# Shaping a nanobody against a bacterial anticodon-binding domain

The target is a bacterial protein containing an anticodon-binding domain, and the sequence used here may cover just one domain of it. The binding site is a largely hydrophobic stretch of β-strands, bordered by helices and loops that carry charged residues.

Target sequence: MSGLLDFLLEHYAGKFPVWLAPQQVAVLPISDRFAPYAGEVALKLKQNRVRVQVDERNEKIGKKIREAEMMRIPYMLGVGEKEMHENMLSVRRQGRGDAGILPVADFLKNIVAEISERKSVE

Starting nanobody: QVQLVESGGGLVQTGGSLRLSCAASGRTFSLKTMGWFRQAPGKEREFVSSIDLSSGSTFYANSVKGRFTISRDNAKNTVYLQMNSLKAEDTAVYYCAAKEFSTLLPSDREWYAYWGQGTQVTVSS

Structure prediction before any mutation:
Amino acid sequence: MSGLLDFLLEHYAGKFPVWLAPQQVAVLPISDRFAPYAGEVALKLKQNRVRVQVDERNEKIGKKIREAEMMRIPYMLGVGEKEMHENMLSVRRQGRGDAGILPVADFLKNIVAEISERKSVE
Amino acid sequence: QVQLVESGGGLVQTGGSLRLSCAASGRTFSLKTMGWFRQAPGKEREFVSSIDLSSGSTFYANSVKGRFTISRDNAKNTVYLQMNSLKAEDTAVYYCAAKEFSTLLPSDREWYAYWGQGTQVTVSS
């Protein structure tokens, strides 16, 4: 498994297409009080076979972003108070930066389609 | 990663003007928004203004609308805050800040991952 991962990192210059990434999504609550919402988002993604992790630590958002980038995770979903109340996600795509603000349902639809179509890194 | 350096603070009389600058360096590709917060002695840091680095859209706190203007120089990753009609209430340390996400509320400081060291603005009567 590590040899395959090393090959994929070298082939894609460390920027996996989402369908190949070992972890596809990191959900990043900006403080621990949004961890329950982050967990709900992660559950919906897991139910659709998306590989997702939640960074529930009481850490600064900048550190969470840096660590998700070091892990080569294609999508970061930031969640804060207003996003939680409106059932929204702040979306960042590694390699393309900010991807905007989306309802949870729309993000789910988009990423499932991207995975099933085996899209390459843009 | 990203470093933010403010300049342009100083002492000015009520009714006067100042222009603050914030230069961003490092991995600036990742930045979505730059903005300004301020903190008066004994008070919480408060939002002043922000600018979206791709669209140019701006947002202002009600207390500064019509008096302050945020702008940018994309060639140098620098944002400016033109402060006109200054009041004693504008006295504060002004901080440049930057974030890497679009958010529903541009004024929510918890989203800002990068901060400058601050520049003092003092408005005397």
């Amino acid at each position: 498994m590590s040899g395959l991962l090393d090959f994929l990192l070298e082939h894609y210059a460390g920027k996996f297409p989402v369908w190949l990434a070992p972890q596809q999504v990191a959900v990043l609550p900006i403080s621990d009080r949004f961890a329950p919402y982050a967990g709900e988002v992660a559950l919906k993604l897991k139910q659709n076979r998306v590989r997702v992790q939640v960074d529930e630590r009481n850490e600064k958002i900048g550190k969470k972003i840096r660590e998700a980038e070091m892990m080569r995770i294609p999508y970061m979903l930031g969640v804060g108070e207003k996003e939680m109340h409106e059932n929204m996600l702040s979306v960042r795509r590694q390699g393309r930066g900010d991807a905007g603000i989306l309802p949870v349902a729309d993000f789910l639809k988009n990423i499932v389609a991207e995975i099933s179509e085996r899209k390459s890194v843009e | 990663q990203v470093q933010l350096v403010e300049s342009g603070g100083g002492l000015v009389q009520t009714g006067g003007s100042l222009r603050l600058s914030c230069a961003a360096s490092g991995r600036t590709f990742s930045l979505k928004t730059m903005g300004w917060f301020r903190q008066a002695p004994g008070k919480e840091r408060e939002f002043v203004s922000s600018i979206d680095l791709s669209s140019g859209s701006t947002f202002y706190a009600n207390s500064v609308k019509g008096r302050f203007t945020i702008s940018r120089d994309n060639a140098k990753n620098t944002v400016y805050l033109q402060m006109n009609s200054l009041k004693a209430e504008d006295t504060a340390v002004y901080y440049c800040a930057a974030k890497e996400f679009s958010t529903l509320l541009p004024s929510d400081r918890e989203w800002y991952a990068y901060w400058g060291q601050g520049t003092q603005v003092t408005v005397s009567s």

Residues are numbered sequentially along each chain, not by an antibody scheme. Every structure and outcome here comes from computational prediction, and nothing is measured in a lab. Each variant is made from, and compared with, the best design so far, called the parent.

## The CDR3 loop across the strands

The first variant combines Glu100Leu and Trp111Arg in CDR3, the nanobody's third binding loop. Glu100 lies against target Ile65 and forms a salt bridge with Arg92, while Trp111 covers target Ile30, Gly78, Val79, Gly80, Glu83 and Ser90. The pair ranks far worse, and no reliable binding pose emerges. Losing the salt bridge or putting a charge on a mostly nonpolar patch could each be responsible.

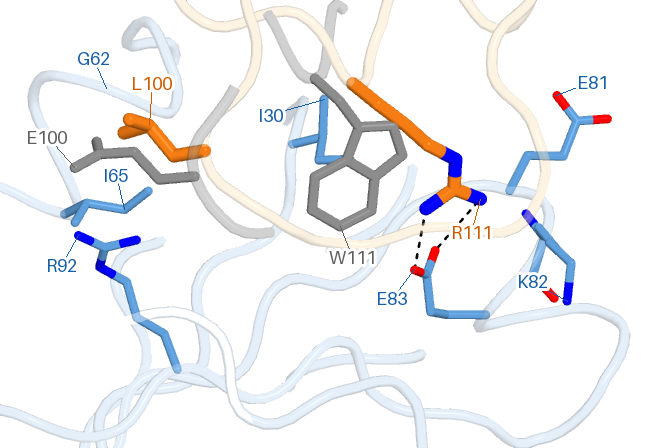
Glu100Leu and Trp111Arg, with old side chains in gray, new ones in orange, and target residues including Ile30, Ile65, Glu83 and Arg92 in blue. Throughout, dashed lines are the polar contacts of just the one model drawn; the text goes by what most predictions agree on, which may be fewer bonds.

Ser102Lys replaces a serine that hydrogen-bonds to target Ser90 and Asp98 and rests against Gly100 and Ile101. The ranking hardly moves, so the parent stays. Lysine keeps only the backbone hydrogen bond to Ser90. That bond needs no particular side chain, which may explain the tolerance.

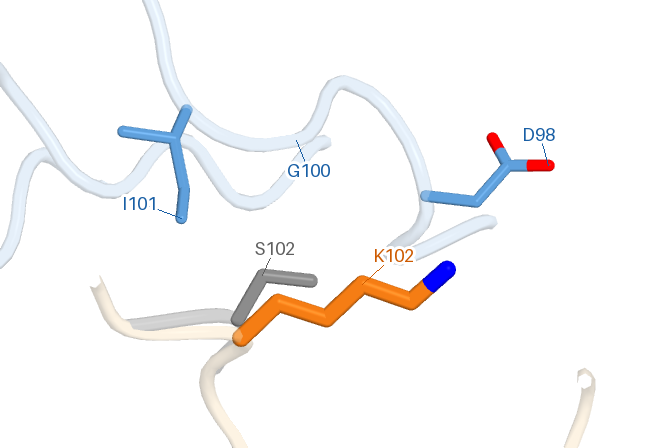
Ser102Lys beside target Asp98, Gly100 and Ile101.

Ser102Gln changes the same serine, together with Lys99Met at a position with no steady target contact. This variant ranks better and becomes the parent. Gln102 keeps the backbone bond to target Ser90 and the packing on Ile101, but releases Asp98. Further along the loop, binder Thr103 gains a hydrogen bond to target Glu83, and binder Asp108 gains a salt bridge to target Arg33, though it also nears the like-charged Glu81. The loop may be seated more favorably, but neither substitution can be credited alone.

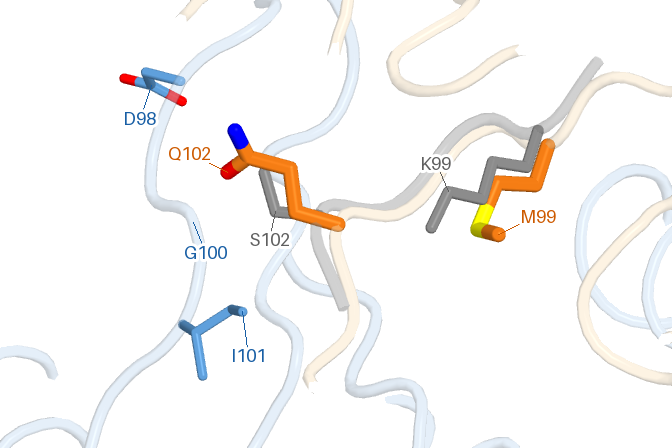
Lys99Met and Ser102Gln with target Asp98, Gly100 and Ile101.

Trp111Leu puts a smaller hydrophobic residue in place of the ring covering target Ile30 and Gly78 through Gly80. It is predicted to impair binding severely, and the nanobody can no longer be placed with confidence. Glycines leave backbone exposed, offering a flat surface that suits a broad indole ring. Leucine probably cannot cover it.

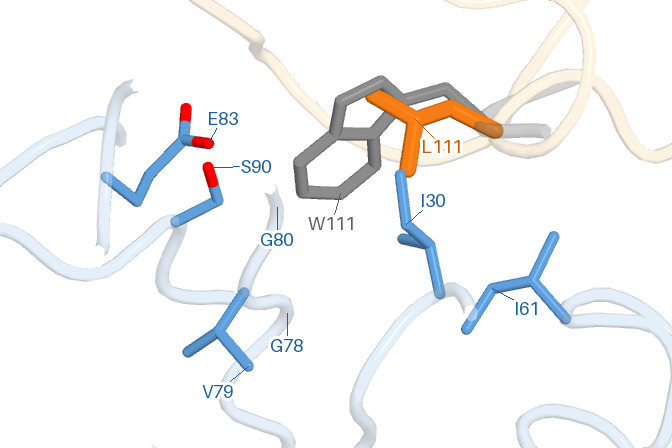
Trp111Leu laid onto the parent's pose, with target Ile30, Gly78, Val79 and Gly80.

## CDR1 and the middle of CDR3

In the first binding loop, CDR1, Ser30Ile alters a residue that now only grazes target Arg92. Binding is predicted to improve, and the isoleucine is carried forward. It makes just glancing contact with target Arg66 and Arg92, so the contacts do not explain the gain.

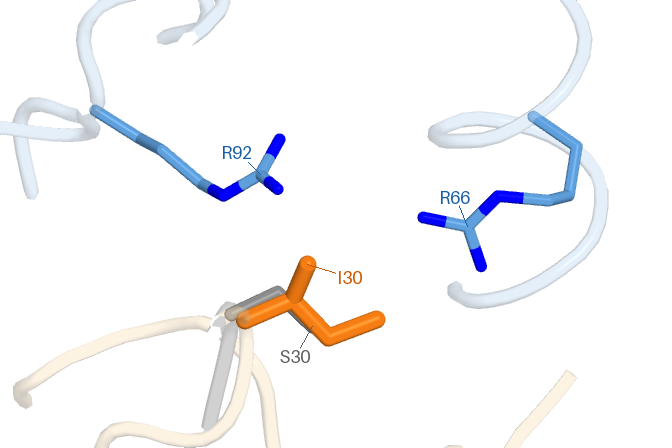
Ser30Ile near target Arg66 and Arg92.

Next comes Gln102Arg. In this parent, the glutamine touches target Ala99 and Ile101 and hydrogen-bonds to the backbone of Gly100, besides making its own backbone bond to Ser90. The variant ranks about the same and is not kept. Arginine preserves the packing and the Ser90 bond, and bonds to the backbone of Ala99 instead of Gly100, apparently an even trade.

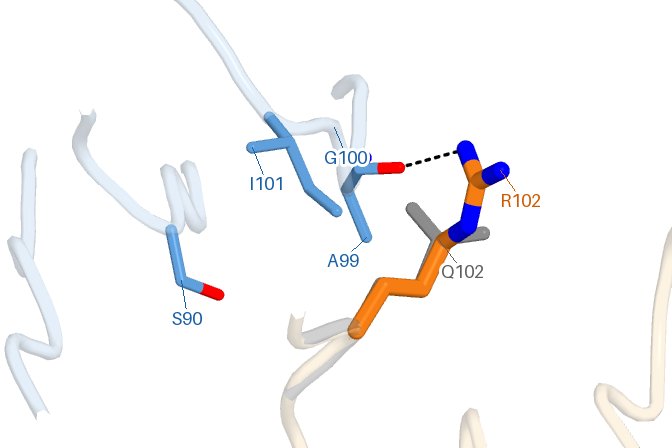
Gln102Arg with target Ser90, Ala99, Gly100 and Ile101.

Phe101Tyr and Leu104Asp arrive together. Phe101 sits among target Ile61, Ile65, Gly78, Ser90 and Arg92, while Leu104 lies against target Lys82, Glu83, Glu86, Met88 and Ile101. The result ranks far worse, with no dependable pose. Tyrosine may bury a hydroxyl without a partner, and aspartate would bring negative charge close to two glutamates. Either could account for the loss.

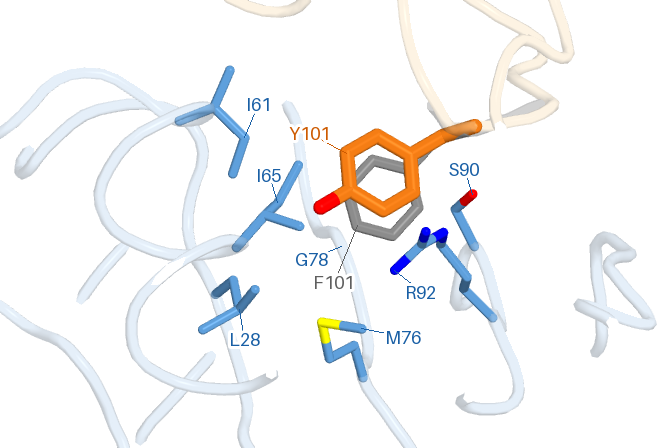
Phe101Tyr laid onto the parent's pose, among target Leu28, Ile61, Ile65 and Met76.

Phe29Ser, at a CDR1 position without steady target contact, is paired with Gln102Arg, again replacing the glutamine beside target Ala99 through Ile101. Predicted binding is essentially unchanged, and the parent stands. Arg102 holds on to target Ser90 and Ile101, while binder Arg27 comes near the like-charged target Arg92. Since Gln102Arg alone is also neutral, the ring of Phe29 seems to add little to this interface.

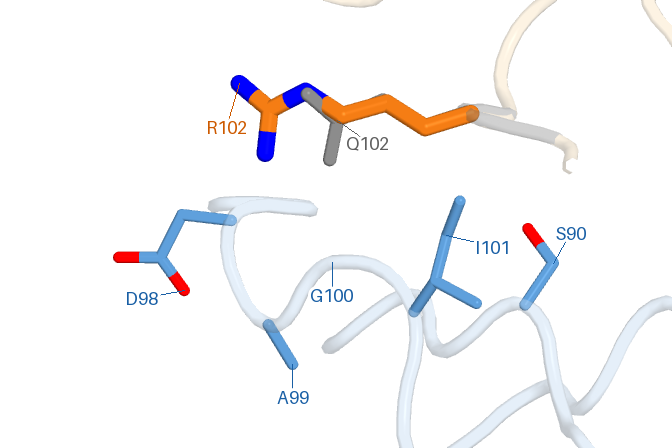
Gln102Arg with target Ser90 and the stretch from Asp98 to Ile101.

## The far end of CDR3

Trp111Lys exchanges the tryptophan over target Ile30 and Gly78 through Gly80 for a flexible, charged chain. It ranks far below the parent and yields no trustworthy pose. Leucine and lysine both fail as single substitutions, which suggests that this patch needs the ring's size and flatness, beyond hydrophobicity or length alone.

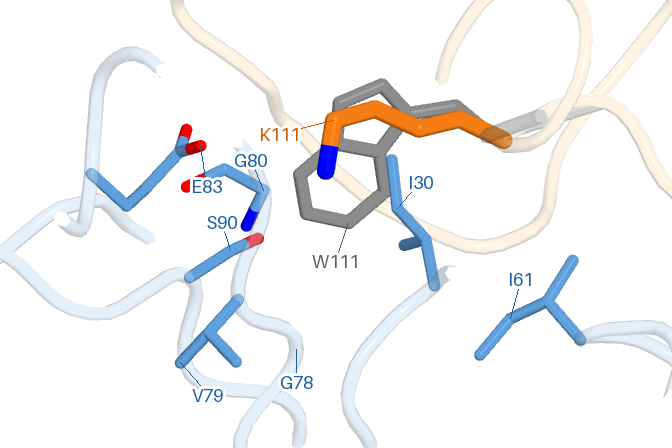
Trp111Lys laid onto the parent's pose, with target Ile30, Gly78, Val79 and Gly80.

Another variant combines Thr33Ser in CDR1 with Arg109Glu and Tyr114Gly in CDR3. Of the old residues, only Tyr114 steadily contacts the target, through a hydrogen bond to Arg66. The combination ranks better, and all three substitutions pass into the parent. None of the new residues makes a lasting contact, but binder Phe101 now also reaches target Leu28 and Leu77, while binder Glu100 loses its packing against target Arg92. An indirect adjustment may seat the phenyl ring more deeply, though which substitution causes it is unknown.

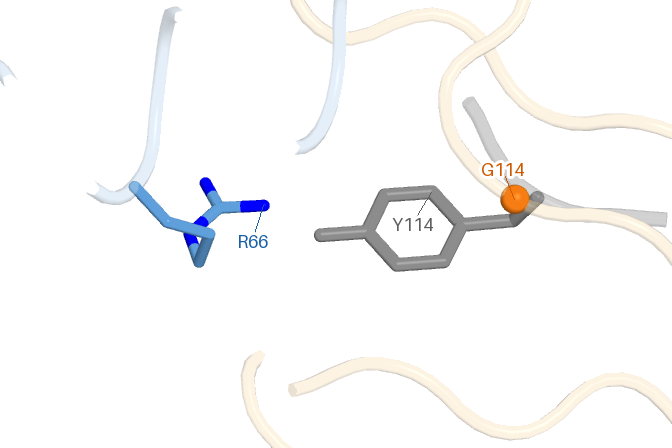
Tyr114Gly beside target Arg66.

## Around binder Phe101 and Leu104

Met99Asn, Phe101Tyr and Leu104Phe are tried as a set. Met99 has no steady target partner, Phe101 fills the pocket lined by target Leu28, Ile61, Ile65 and Met76, and Leu104 rests by target Met88 and Ile101. The set is predicted to impair binding greatly, leaving the pose uncertain. A hydroxyl in the pocket is again a suspect, but so are extra bulk at position 104 and a change in loop shape from position 99.

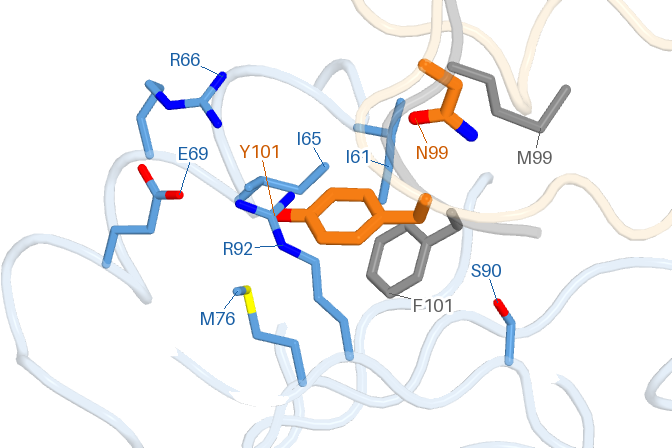
Phe101Tyr and Met99Asn laid onto the parent's pose, with target Ile61, Ile65, Arg66 and Met76.

Ile30Gly removes the binder side chain that brushes target Arg66 and Arg92, while Thr103Ile replaces the threonine bonded to target Glu83. This variant ranks worse. Gly30 gains a backbone hydrogen bond to Arg92, but Ile103 only skims target Glu83, Ser90 and Ile101. Binder Phe101 also loses target Leu28 and Leu77, and binder Asp108 loses its bridge to target Arg33. The threonine's hydroxyl may help position CDR3, although giving up the previously helpful isoleucine at position 30 could matter too.

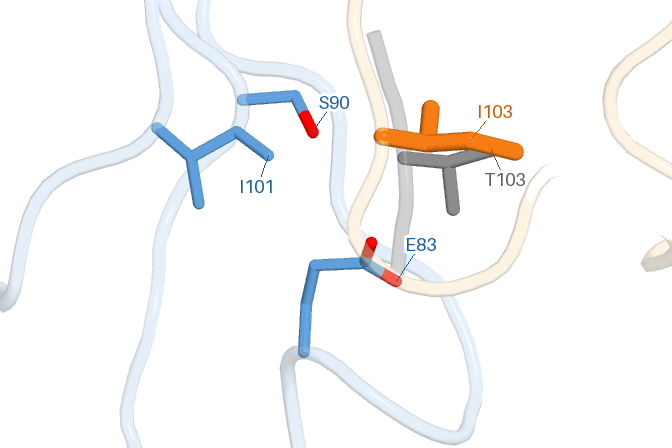
Thr103Ile with target Glu83, Ser90 and Ile101.

Phe101Tyr, Leu104Ile and Leu105Phe change the pocket phenylalanine, the leucine against target Met88, and a neighbor that lightly touches target Glu81, Lys82 and Glu83. Together they rank far worse. The nanobody shifts to a different pose, none of the new residues holds a steady contact, and binder Thr103 loses its bond to target Glu83. Every variant carrying Tyr101 fares very badly, but each also changes Leu104, so the two effects cannot be separated.

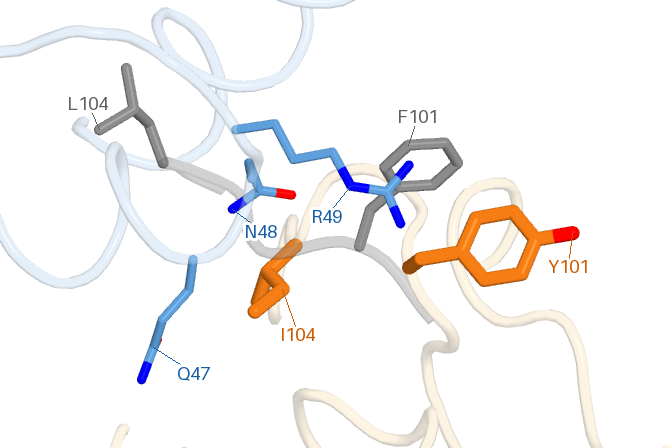
Phe101Tyr and Leu104Ile, with the parent laid onto the variant's pose and target Gln47, Asn48 and Arg49 drawn.

## The charged rim

Lys32His alters a CDR1 residue in faint contact with target Asp98. It comes with Gln102Arg, where the glutamine currently bonds to target Ser90 and touches Ile101. The variant ranks level with the parent and is set aside. His32 settles against target Ala99, and Arg102 adds a bond to that residue's backbone while keeping the glutamine's contacts. Such additions at the edge may merely replace interactions with water.

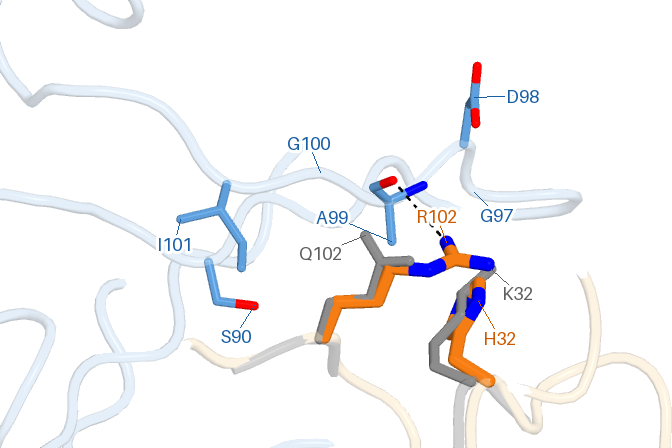
Lys32His and Gln102Arg with target Ser90 and Gly97 through Ile101.

Leu105Met changes only the leucine that skirts target Glu81, Lys82 and Glu83. No real change in binding is predicted, so leucine stays. Methionine lies more fully against Glu81 and Lys82, but these charged residues probably offer little reward for hydrophobic packing.

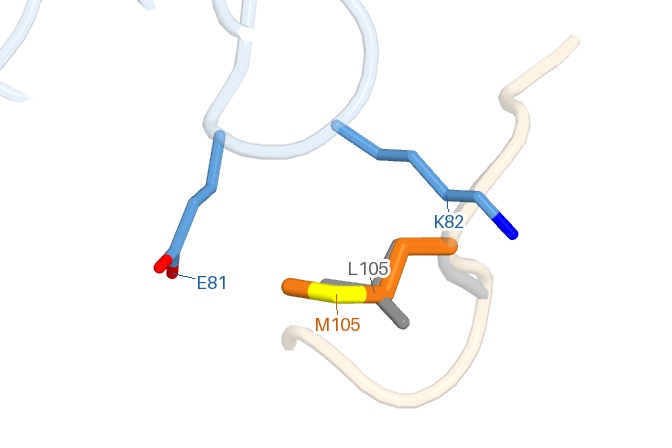
Leu105Met beside target Glu81 and Lys82.

Arg27Phe, Glu100Tyr and Leu104Tyr each introduce an aromatic ring. Arg27 forms a salt bridge with target Glu69, Glu100 pairs with target Arg66 and Arg92, and Leu104 nestles between the target's Lys82 to Glu86 helix, Met88 and Ile101. The variant is predicted to impair binding. Phe27 makes no steady contact, and Tyr100 meets target Ile65, Met76 and Arg92 without the salt bridges. Tyr104 retains only target Lys82 and Ile101, and the polar links from binder Thr103 and Asp108 disappear. Binder Ile30 gains contacts with target Arg92 and Arg96, but lost charge pairs and a poorer fit at position 104 plausibly outweigh them.

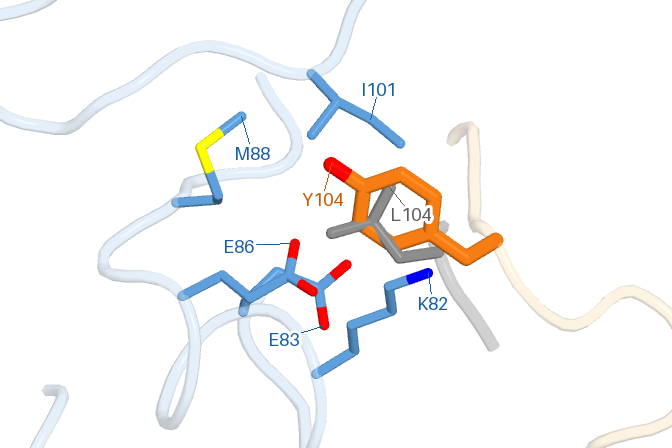
Leu104Tyr with target Lys82, Glu83, Glu86, Met88 and Ile101.

## The interface as a whole

The best design carries Ser30Ile, Thr33Ser, Lys99Met, Ser102Gln, Arg109Glu and Tyr114Gly. It ranks far better than the starting nanobody, and its interface is predicted with confidence.

Final nanobody: QVQLVESGGGLVQTGGSLRLSCAASGRTFILKSMGWFRQAPGKEREFVSSIDLSSGSTFYANSVKGRFTISRDNAKNTVYLQMNSLKAEDTAVYYCAAMEFQTLLPSDEEWYAGWGQGTQVTVSS

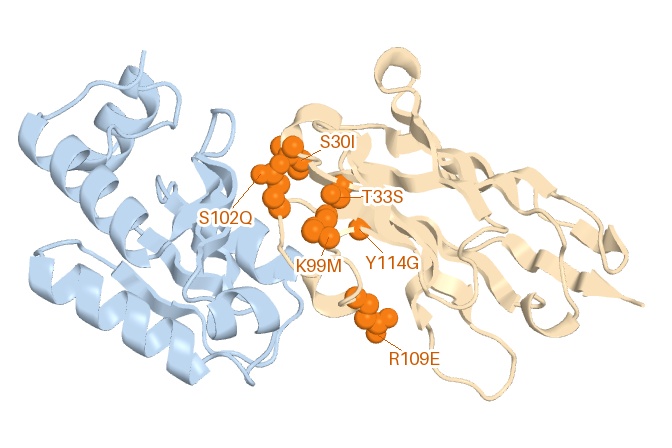
The final complex, with the target in pale blue, the nanobody in pale orange and side chains that differ from the start as orange spheres.

The predictions favor a binder whose CDR3 presents Phe101 to the hydrophobic pocket, Trp111 to the flat, glycine-rich patch, and Leu104 to the surface around target Met88. The evidence is most direct for Trp111, the only one of these changed on its own.

Around that core, they favor complementary polar groups: binder Glu100 facing target Arg66 and Arg92, binder Asp108 and Glu110 facing target Arg33, binder Arg27 facing target Glu69, and the hydroxyl of binder Thr103 beside target Glu83. Position 102 bonds through its backbone and accepts several polar side chains, while position 105 takes leucine or methionine.

The changes to avoid are a smaller or charged residue at 111, replacing Phe101 and Leu104 together, and combinations that strip away the polar links. The predicted gains come from variants that leave the core intact and alter nearby positions, most of which scarcely touch the target.